Biochemist: The target is the very short patch repair endonuclease from Alphaproteobacteria: MADIVDRQTRSRMMSGIRGKDTKPEMVLRRALHARGFRYRLHGKGVPGRPDMILAKHRAVIFVHGCFWHRHEGCRYATTPATQPEFWQAKFAANVRRDRAACEALMADGWRVATIWECALRKPNQVTATCAALVSWLATGAPSIEIGEGDIRDTE

The starting minibinder is: SKYIEEMLEMFVLLLKHGSRSDAEEFLREAAGDDSDELIRLYRRFMDNGGDKEDFLELYDRFEEVLKR

The predicted pose of the binder on its target:
Amino acid sequence: MADIVDRQTRSRMMSGIRGKDTKPEMVLRRALHARGFRYRLHGKGVPGRPDMILAKHRAVIFVHGCFWHRHEGCRYATTPATQPEFWQAKFAANVRRDRAACEALMADGWRVATIWECALRKPNQVTATCAALVSWLATGAPSIEIGEGDIRDTE
Amino acid sequence: SKYIEEMLEMFVLLLKHGSRSDAEEFLREAAGDDSDELIRLYRRFMDNGGDKEDFLELYDRFEEVLKR
Repeated sequence: MADIVDRQTRSRMMSGIRGKDTKPEMVLRRALHARGFRYRLHGKGVPGRPDMILAKHRAVIFVHGCFWHRHEGCRYATTPATQPEFWQAKFAANVRRDRAACEALMADGWRVATIWECALRKPNQVTATCAALVSWLATGAPSIEIGEGDIRDTE
Repeated sequence: SKYIEEMLEMFVLLLKHGSRSDAEEFLREAAGDDSDELIRLYRRFMDNGGDKEDFLELYDRFEEVLKR
């Protein structure tokens, strides 16, 4: 009984839940597409299941939620108060998996962009993040990481 | 239980924040053999724009899986 929440309460839990079109990866996809970039959403044998694959640039883009992927120093990377050992172990495994995926991709010649959700929450952030990503695609640099702290000055 | 309650709270948090990939990753790790079904329900929920009935079906099914 402690785990059961009535139907009315469950419906109220939906407050703030975002559908497909408001998710950060969709926001970024639309912004890149509007700038003329084309990408695939799936790639057989591509480690880590990146959110976008830009074959022409030999690049992949990950869009990471700051909470789940543990964005260091980020106000959105909170930790649940209960069962701290369980969640810390789960989060450590996520960090290791993300690092391993990035290393495998780069070893196979892929360029890797990691875009944190905190850089995609406001329209001006999306614009600035997209500009930084487009610039990075043009330079040929092997990797980039973009969080809200990396783009705040361009507002 | 406390474990099940926390897993459900985490899932709801991932419905509110983060990417679609984050939520699917969580379901794969949490549900094992049942993850394909839960991911199918999650994708329908997302594709239908966050429909209330899809949410309730997904939540109730996940809770059921966690109780095993």

All structures here are modeled, and every effect on binding is a prediction rather than a measurement.

The first mutant has, in the binder's helix 1, isoleucine in place of Leu14, which contacts target Lys23 and Trp68, and aspartate in place of Lys16, which contacts target Ser15 and Ile17. How does binding change?

Structural biologist: Predicted binding erodes sharply. No reliable complex emerges, and either change could be responsible.

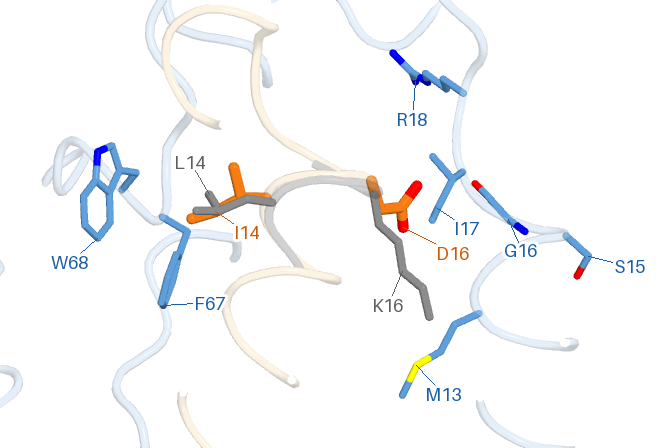
Ile14 and Asp16 near target Ile17 and Trp68, with old side chains gray, new ones orange and target residues blue. Throughout, dashed lines are the polar contacts of just the one model drawn; the description keeps to bonds found in a majority of the models.

Biochemist: Does it bind better with lysine in place of Glu29, a helix 2 residue salt-bridged to target Lys90 and Arg97?

Structural biologist: No, it is predicted to bind far worse, without a dependable pose. Those positive neighbors probably repel lysine.

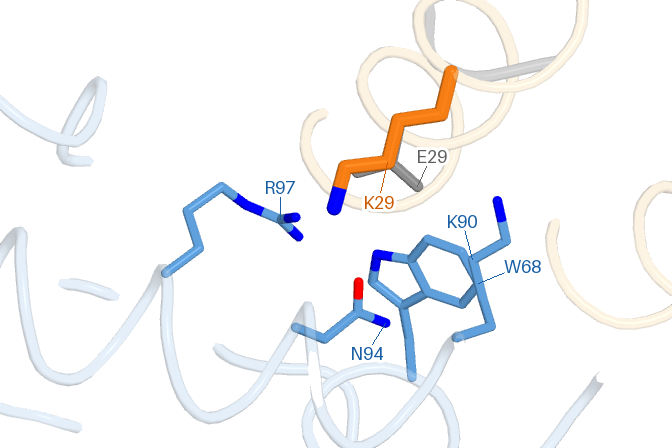
Lys29 overlaid on the earlier pose, near target Lys90 and Arg97.

Biochemist: Take valine in place of Leu13, against target Phe67, and glutamate in place of Lys67, which grazes target Asp3 from helix 4. True or false: this outperforms the working design.

Structural biologist: False, a tie is predicted, so neither change stays. Valine still reaches Phe67, apparently well enough, while glutamate finds no lasting partner.

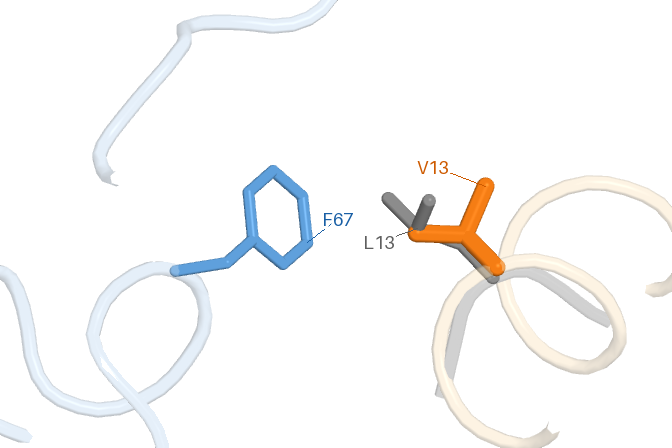
Val13 beside target Phe67.

Biochemist: Helix 3's Met46 lies against target Gly19, Lys20 and Lys23. Might arginine in place of Met46 bind more poorly?

Structural biologist: Yes, poorer binding is expected. The pose shifts and arginine has no stable contact, perhaps because the lysines repel it.

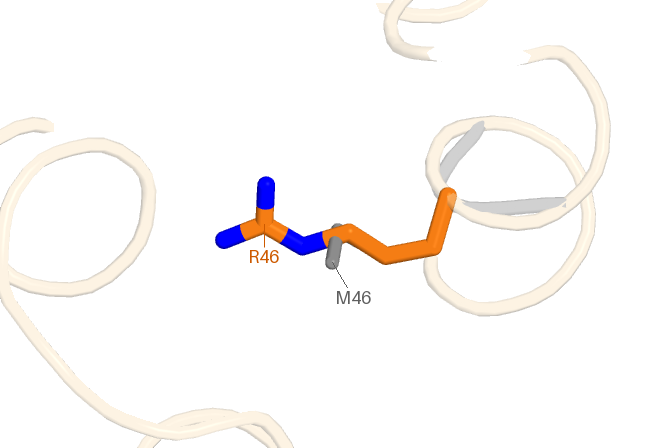
Arg46, with the old binder overlaid on the new pose and no target residue close enough to draw.

Biochemist: Is phenylalanine in place of Lys52, which touches target Met14 from helix 4, an improvement?

Structural biologist: No, a large predicted regression, with no trustworthy pose. The old contact doesn't explain why.

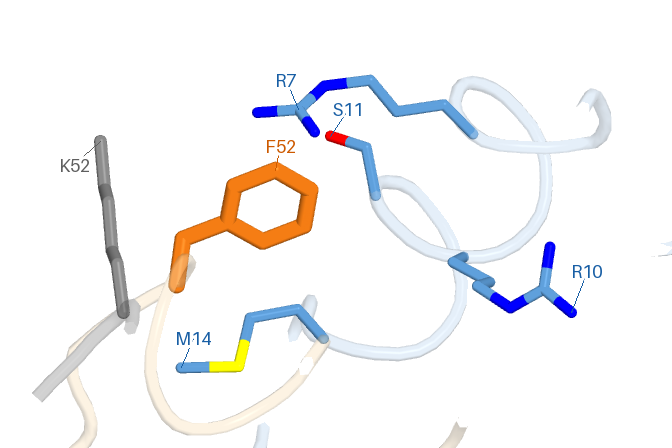
Phe52 near target Arg7, Arg10 and Met14.

Biochemist: How does binding respond to serine in place of Lys16, beside target Ser15 and Ile17, plus tryptophan in place of Leu56, against target Arg7 and Arg10?

Structural biologist: Predicted binding stays much the same, so we keep the start. Serine hydrogen-bonds to the target's Gly16 backbone, and tryptophan retains both arginine contacts, so the new residues seem to be adequate stand-ins.

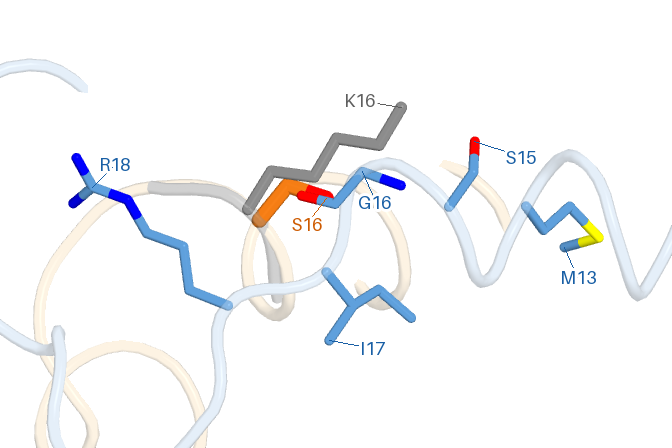
Ser16 near target Ser15, Gly16 and Ile17.

Biochemist: Next come glutamine in place of Met7, against target Phe86 and Trp87; aspartate in place of Gly18, whose loop backbone bonds to target Lys23 and Glu117; and glutamate in place of Asp22, which contacts target Gly65, Trp68 and His69. Is binding better?

Structural biologist: No, worse in the prediction, and the placement is uncertain. Lost hydrophobic packing, a crowded loop or an overlong acid could each contribute.

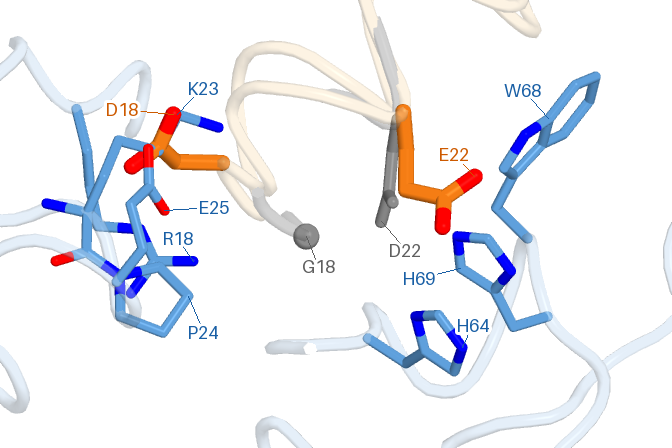
Asp18 and Glu22 overlaid on the earlier pose, near target Lys23, Trp68 and His69.

Biochemist: Consider glutamate in place of Leu13, on target Phe67, and serine in place of Arg20, which sits near target Lys20 and bonds through its backbone to target Glu25. True or false: this beats the working design.

Structural biologist: True, it is predicted to, and becomes the working design. Glu13 loses steady contact, but Ser20, in helix 2, adds a hydrogen bond to target Glu25. That and relief from charge repulsion may explain the gain, though neither change is isolated.

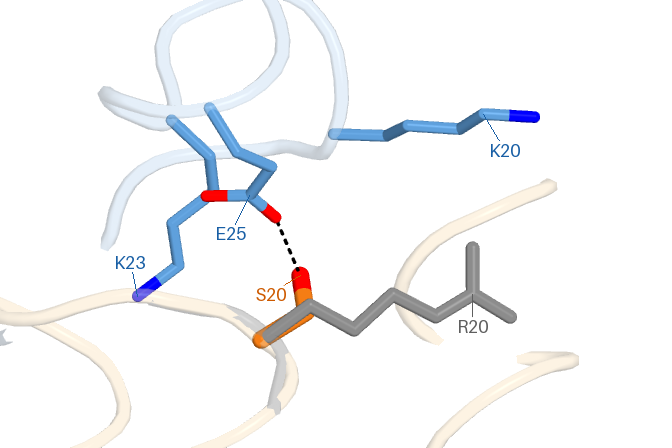
Ser20 near target Lys20, Lys23 and Glu25.

Biochemist: Might binding weaken with alanine in place of the binder's Glu25, bonded to target Trp68 and Arg97, and alanine in place of Glu63, paired with target Arg10?

Structural biologist: Yes, weaker binding is expected. The alanines merely brush target Trp68 and Ile4, and the lost salt bridges probably matter.

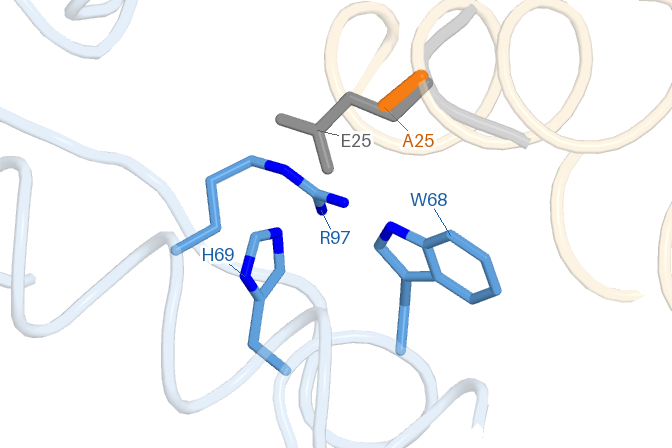
Ala25 near target Trp68, His69 and Arg97.

Biochemist: Now lysine in place of Glu6, bonded to target Thr82 and Trp87; phenylalanine in place of Leu15, contacting target Ile17 and Lys23; and glutamate in place of Gly18, bonded to target Lys23 and Glu117. An improvement?

Structural biologist: No, a steep predicted regression without a credible pose. Both mutants replacing Gly18 fare poorly, hinting at limited room, but both carry other changes.

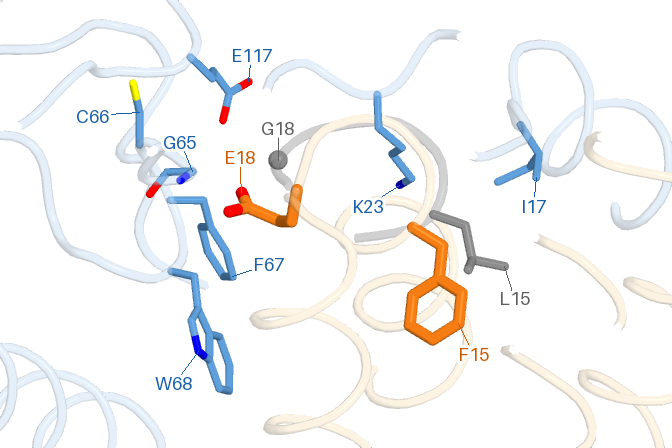
Phe15 and Glu18 near target Ile17, Lys23 and Glu117.

Biochemist: What about serine in place of that same Glu6, with alanine in place of Leu8, which has no regular partner?

Structural biologist: That boosts predicted binding, and both are kept. Serine hydrogen-bonds to target Gln83, while the binder's Met10, Val12 and Glu13 gain contacts with target Trp68, Met13 and Phe67. Smaller side chains may let helix 1 settle closer.

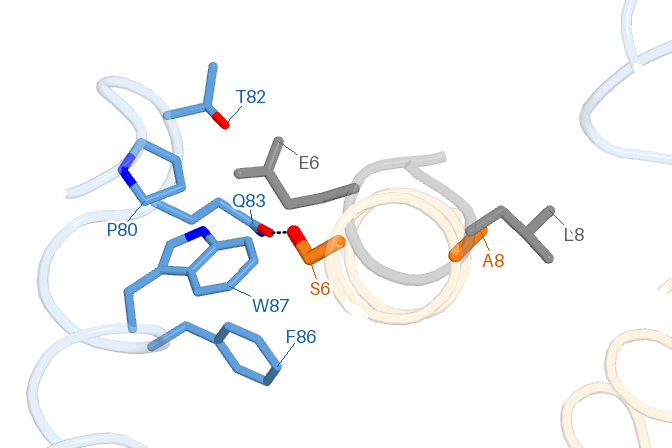
Ser6 and Ala8, with target Gln83, Phe86 and Trp87.

Biochemist: Is binding better with histidine in place of Lys2, grazing target Gln83; valine in place of Glu5, against target Ile4; and tyrosine in place of Arg28, against target Arg49?

Structural biologist: No, it is modeled as worse. The first two keep their contacts, but tyrosine loses Arg49, and the binder's Ser19 and Ser21 lose hydrogen bonds to target Val63 and Asp51. Those losses may outweigh removing a repulsion.

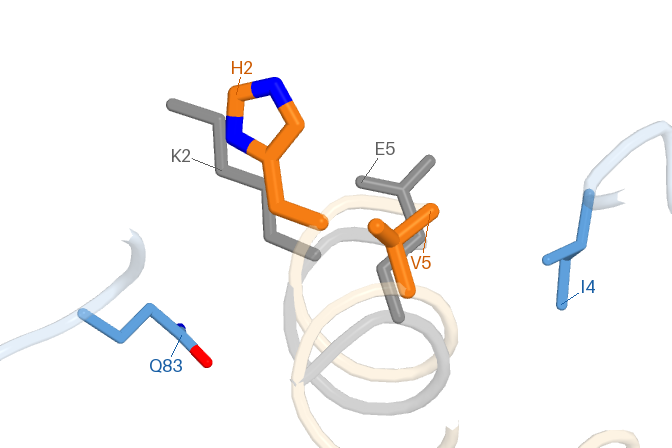
His2 and Val5 near target Gln83 and Ile4.

Biochemist: Try isoleucine in place of Val12, on target Met13; asparagine in place of Leu15, on target Ile17; and valine in place of Ser21, bonded to target Asp51. True or false: this outperforms the working design.

Structural biologist: False, it is predicted to fall far short, with no reliable pose. Asparagine may suit Ile17 poorly, and valine lacks serine's hydroxyl, but the blame can't be divided.

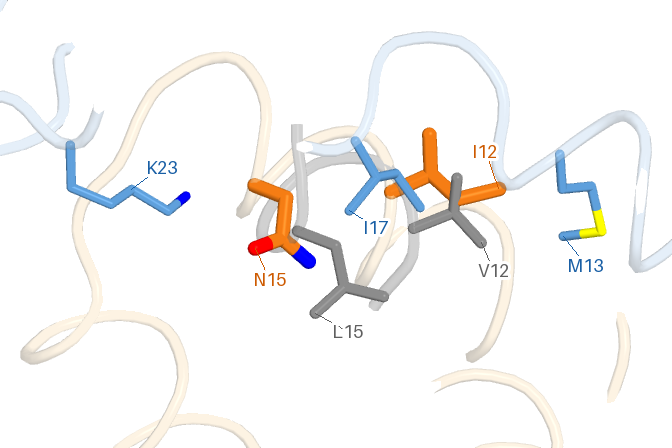
Ile12 and Asn15 overlaid on the earlier pose, near target Met13, Ile17 and Lys23.

Biochemist: Might binding suffer with phenylalanine in place of Tyr3, on target Phe86; phenylalanine in place of Met10, against target Trp68, Trp87 and Lys90; and glutamate in place of Asp60, paired with target Arg10?

Structural biologist: Yes, poorer binding is expected. Phe3 and Glu60 keep their partners, and Phe10 reaches further among the target's aromatics, yet binder residues 6, 12 and 13 lose contacts. The rigid ring may displace helix 1.

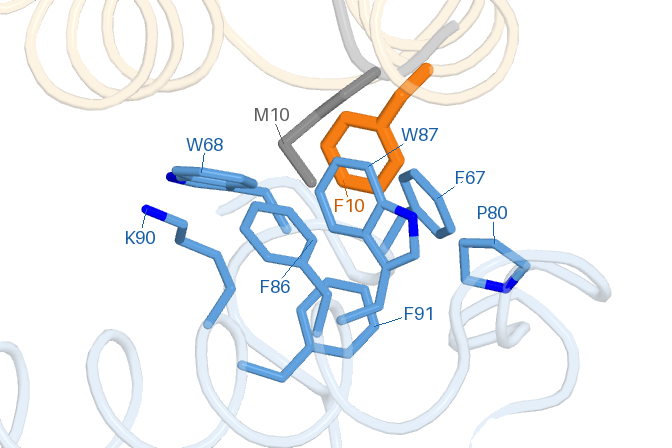
Phe10 among target Phe67, Trp68, Trp87 and Phe91.

Biochemist: Take lysine in place of Glu5, on target Ile4; tryptophan in place of Glu13, on target Phe67; and glutamate in place of Leu56, against target Arg7 and Arg10. An improvement?

Structural biologist: Yes, a predicted improvement, and all three carry forward. Lys5 has no steady partner, Trp13 rests on Phe67, and Glu56 forms a salt bridge with Arg10. Aromatic packing and charge pairing could both help.

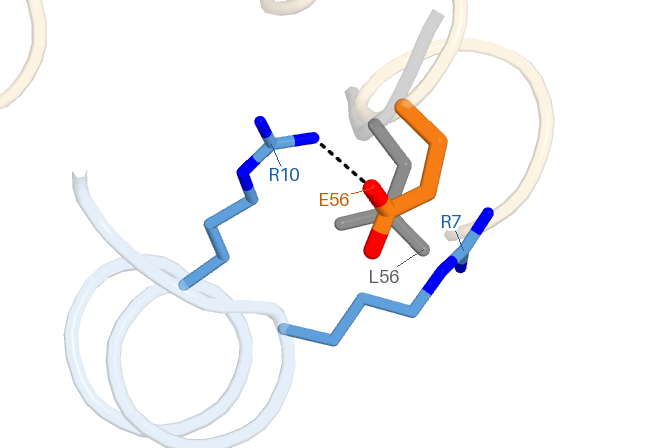
Glu56 near target Arg7 and Arg10.

Biochemist: What happens with isoleucine in place of the binder's Glu25, bonded to target Trp68 and Arg97, and tyrosine in place of Asp47, paired with target Lys20 from helix 3?

Structural biologist: Predicted binding drops steeply. Isoleucine touches target Arg49 and Arg97, tyrosine holds nothing steadily, and helix 1's contacts rearrange. Losing both salt bridges is the likely cost.

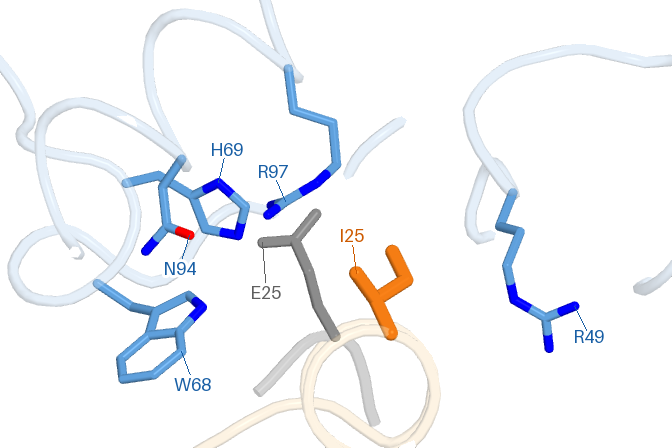
Ile25 near target Arg49, Trp68 and Arg97.

Biochemist: Is binding better with isoleucine in place of Glu63, which now only skims target Ile4 and Val5?

Structural biologist: No, worse in the prediction. Isoleucine makes no lasting contact, and such faint interactions don't explain the decline.

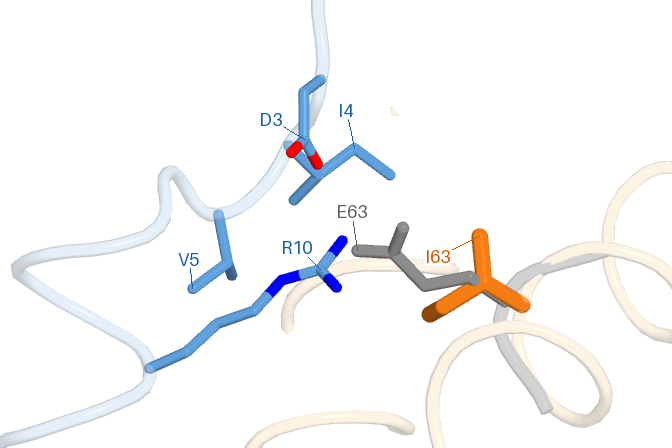
Ile63 near target Ile4, Val5 and Arg10.

Biochemist: True or false: glutamine in place of Phe55, which lies against target Arg10 and Met14 from helix 4, outperforms the working design.

Structural biologist: True, it is expected to, and we keep it. Glutamine still touches Met14 and hydrogen-bonds to its backbone, while the binder's Val12 and Tyr59 also reach Met14. The amide probably satisfies a backbone group that the ring could not.

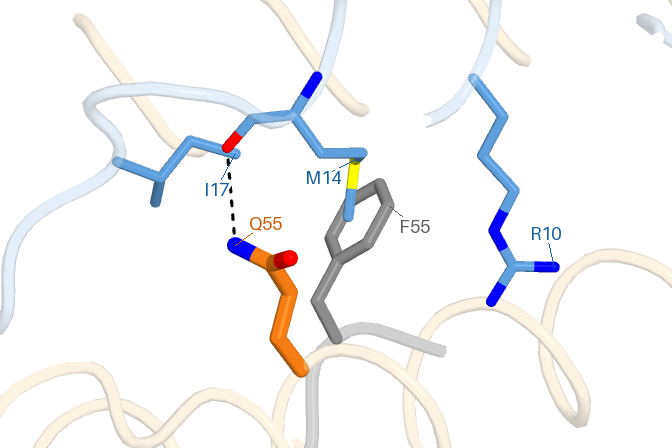
Gln55 near target Arg10, Met14 and Ile17.

Biochemist: Might glutamine in place of Ala8, now touching target Ile4, bind more poorly?

Structural biologist: No, binding should be similar, so alanine stays. Glutamine adds a hydrogen bond to the target's Val5 backbone, but the binder's Glu63 loses its hold on Ile4, perhaps canceling the benefit.

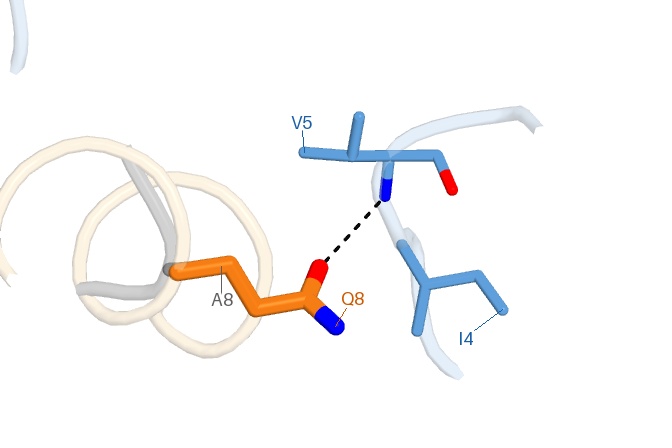
Gln8 beside target Ile4 and Val5.

Biochemist: Which design is best overall, and what does this target want?

Structural biologist: The one that gained Gln55, predicted to bind far better than the start: SKYIKSMAEMFVWLLKHGSSSDAEEFLREAAGDDSDELIRLYRRFMDNGGDKEDQEELYDRFEEVLKR

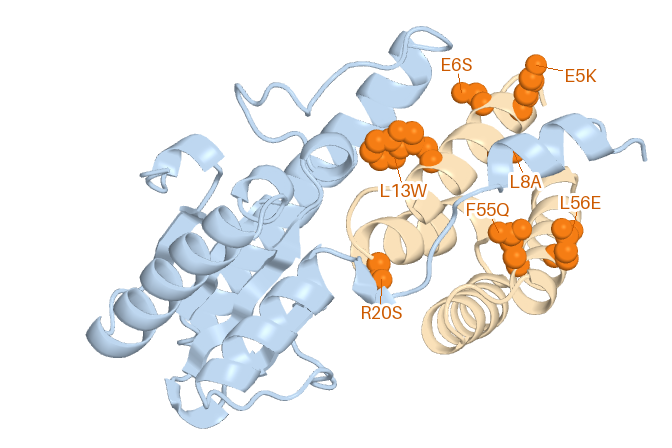
The final complex, with the target pale blue, the binder pale orange and side chains differing from the start as orange spheres.

Structural biologist: The predictions favor hydrophobic binder residues at 3, 7, 10, 13, 14 and 26 against target Phe67, Trp68, Phe86 and Trp87, although 13 tolerates variety, with Leu15 on target Ile17 and Met46 beside target Lys20 and Lys23. They favor acids facing the target's positive charges: binder positions 25 and 29 at Arg97, 47 at Lys20, and 56 and 60 at Arg10. Hydrogen bonds come from the binder's serines at 6, 20 and 21, Asp22 and Gln55.

They argue against positive charge at binder positions 29 and 46, phenylalanine at 52 and isoleucine at 63. More tentatively, since those changes came in groups, they discourage replacing the binder's Gly18, Leu15 or Glu25, or putting a ring at 10.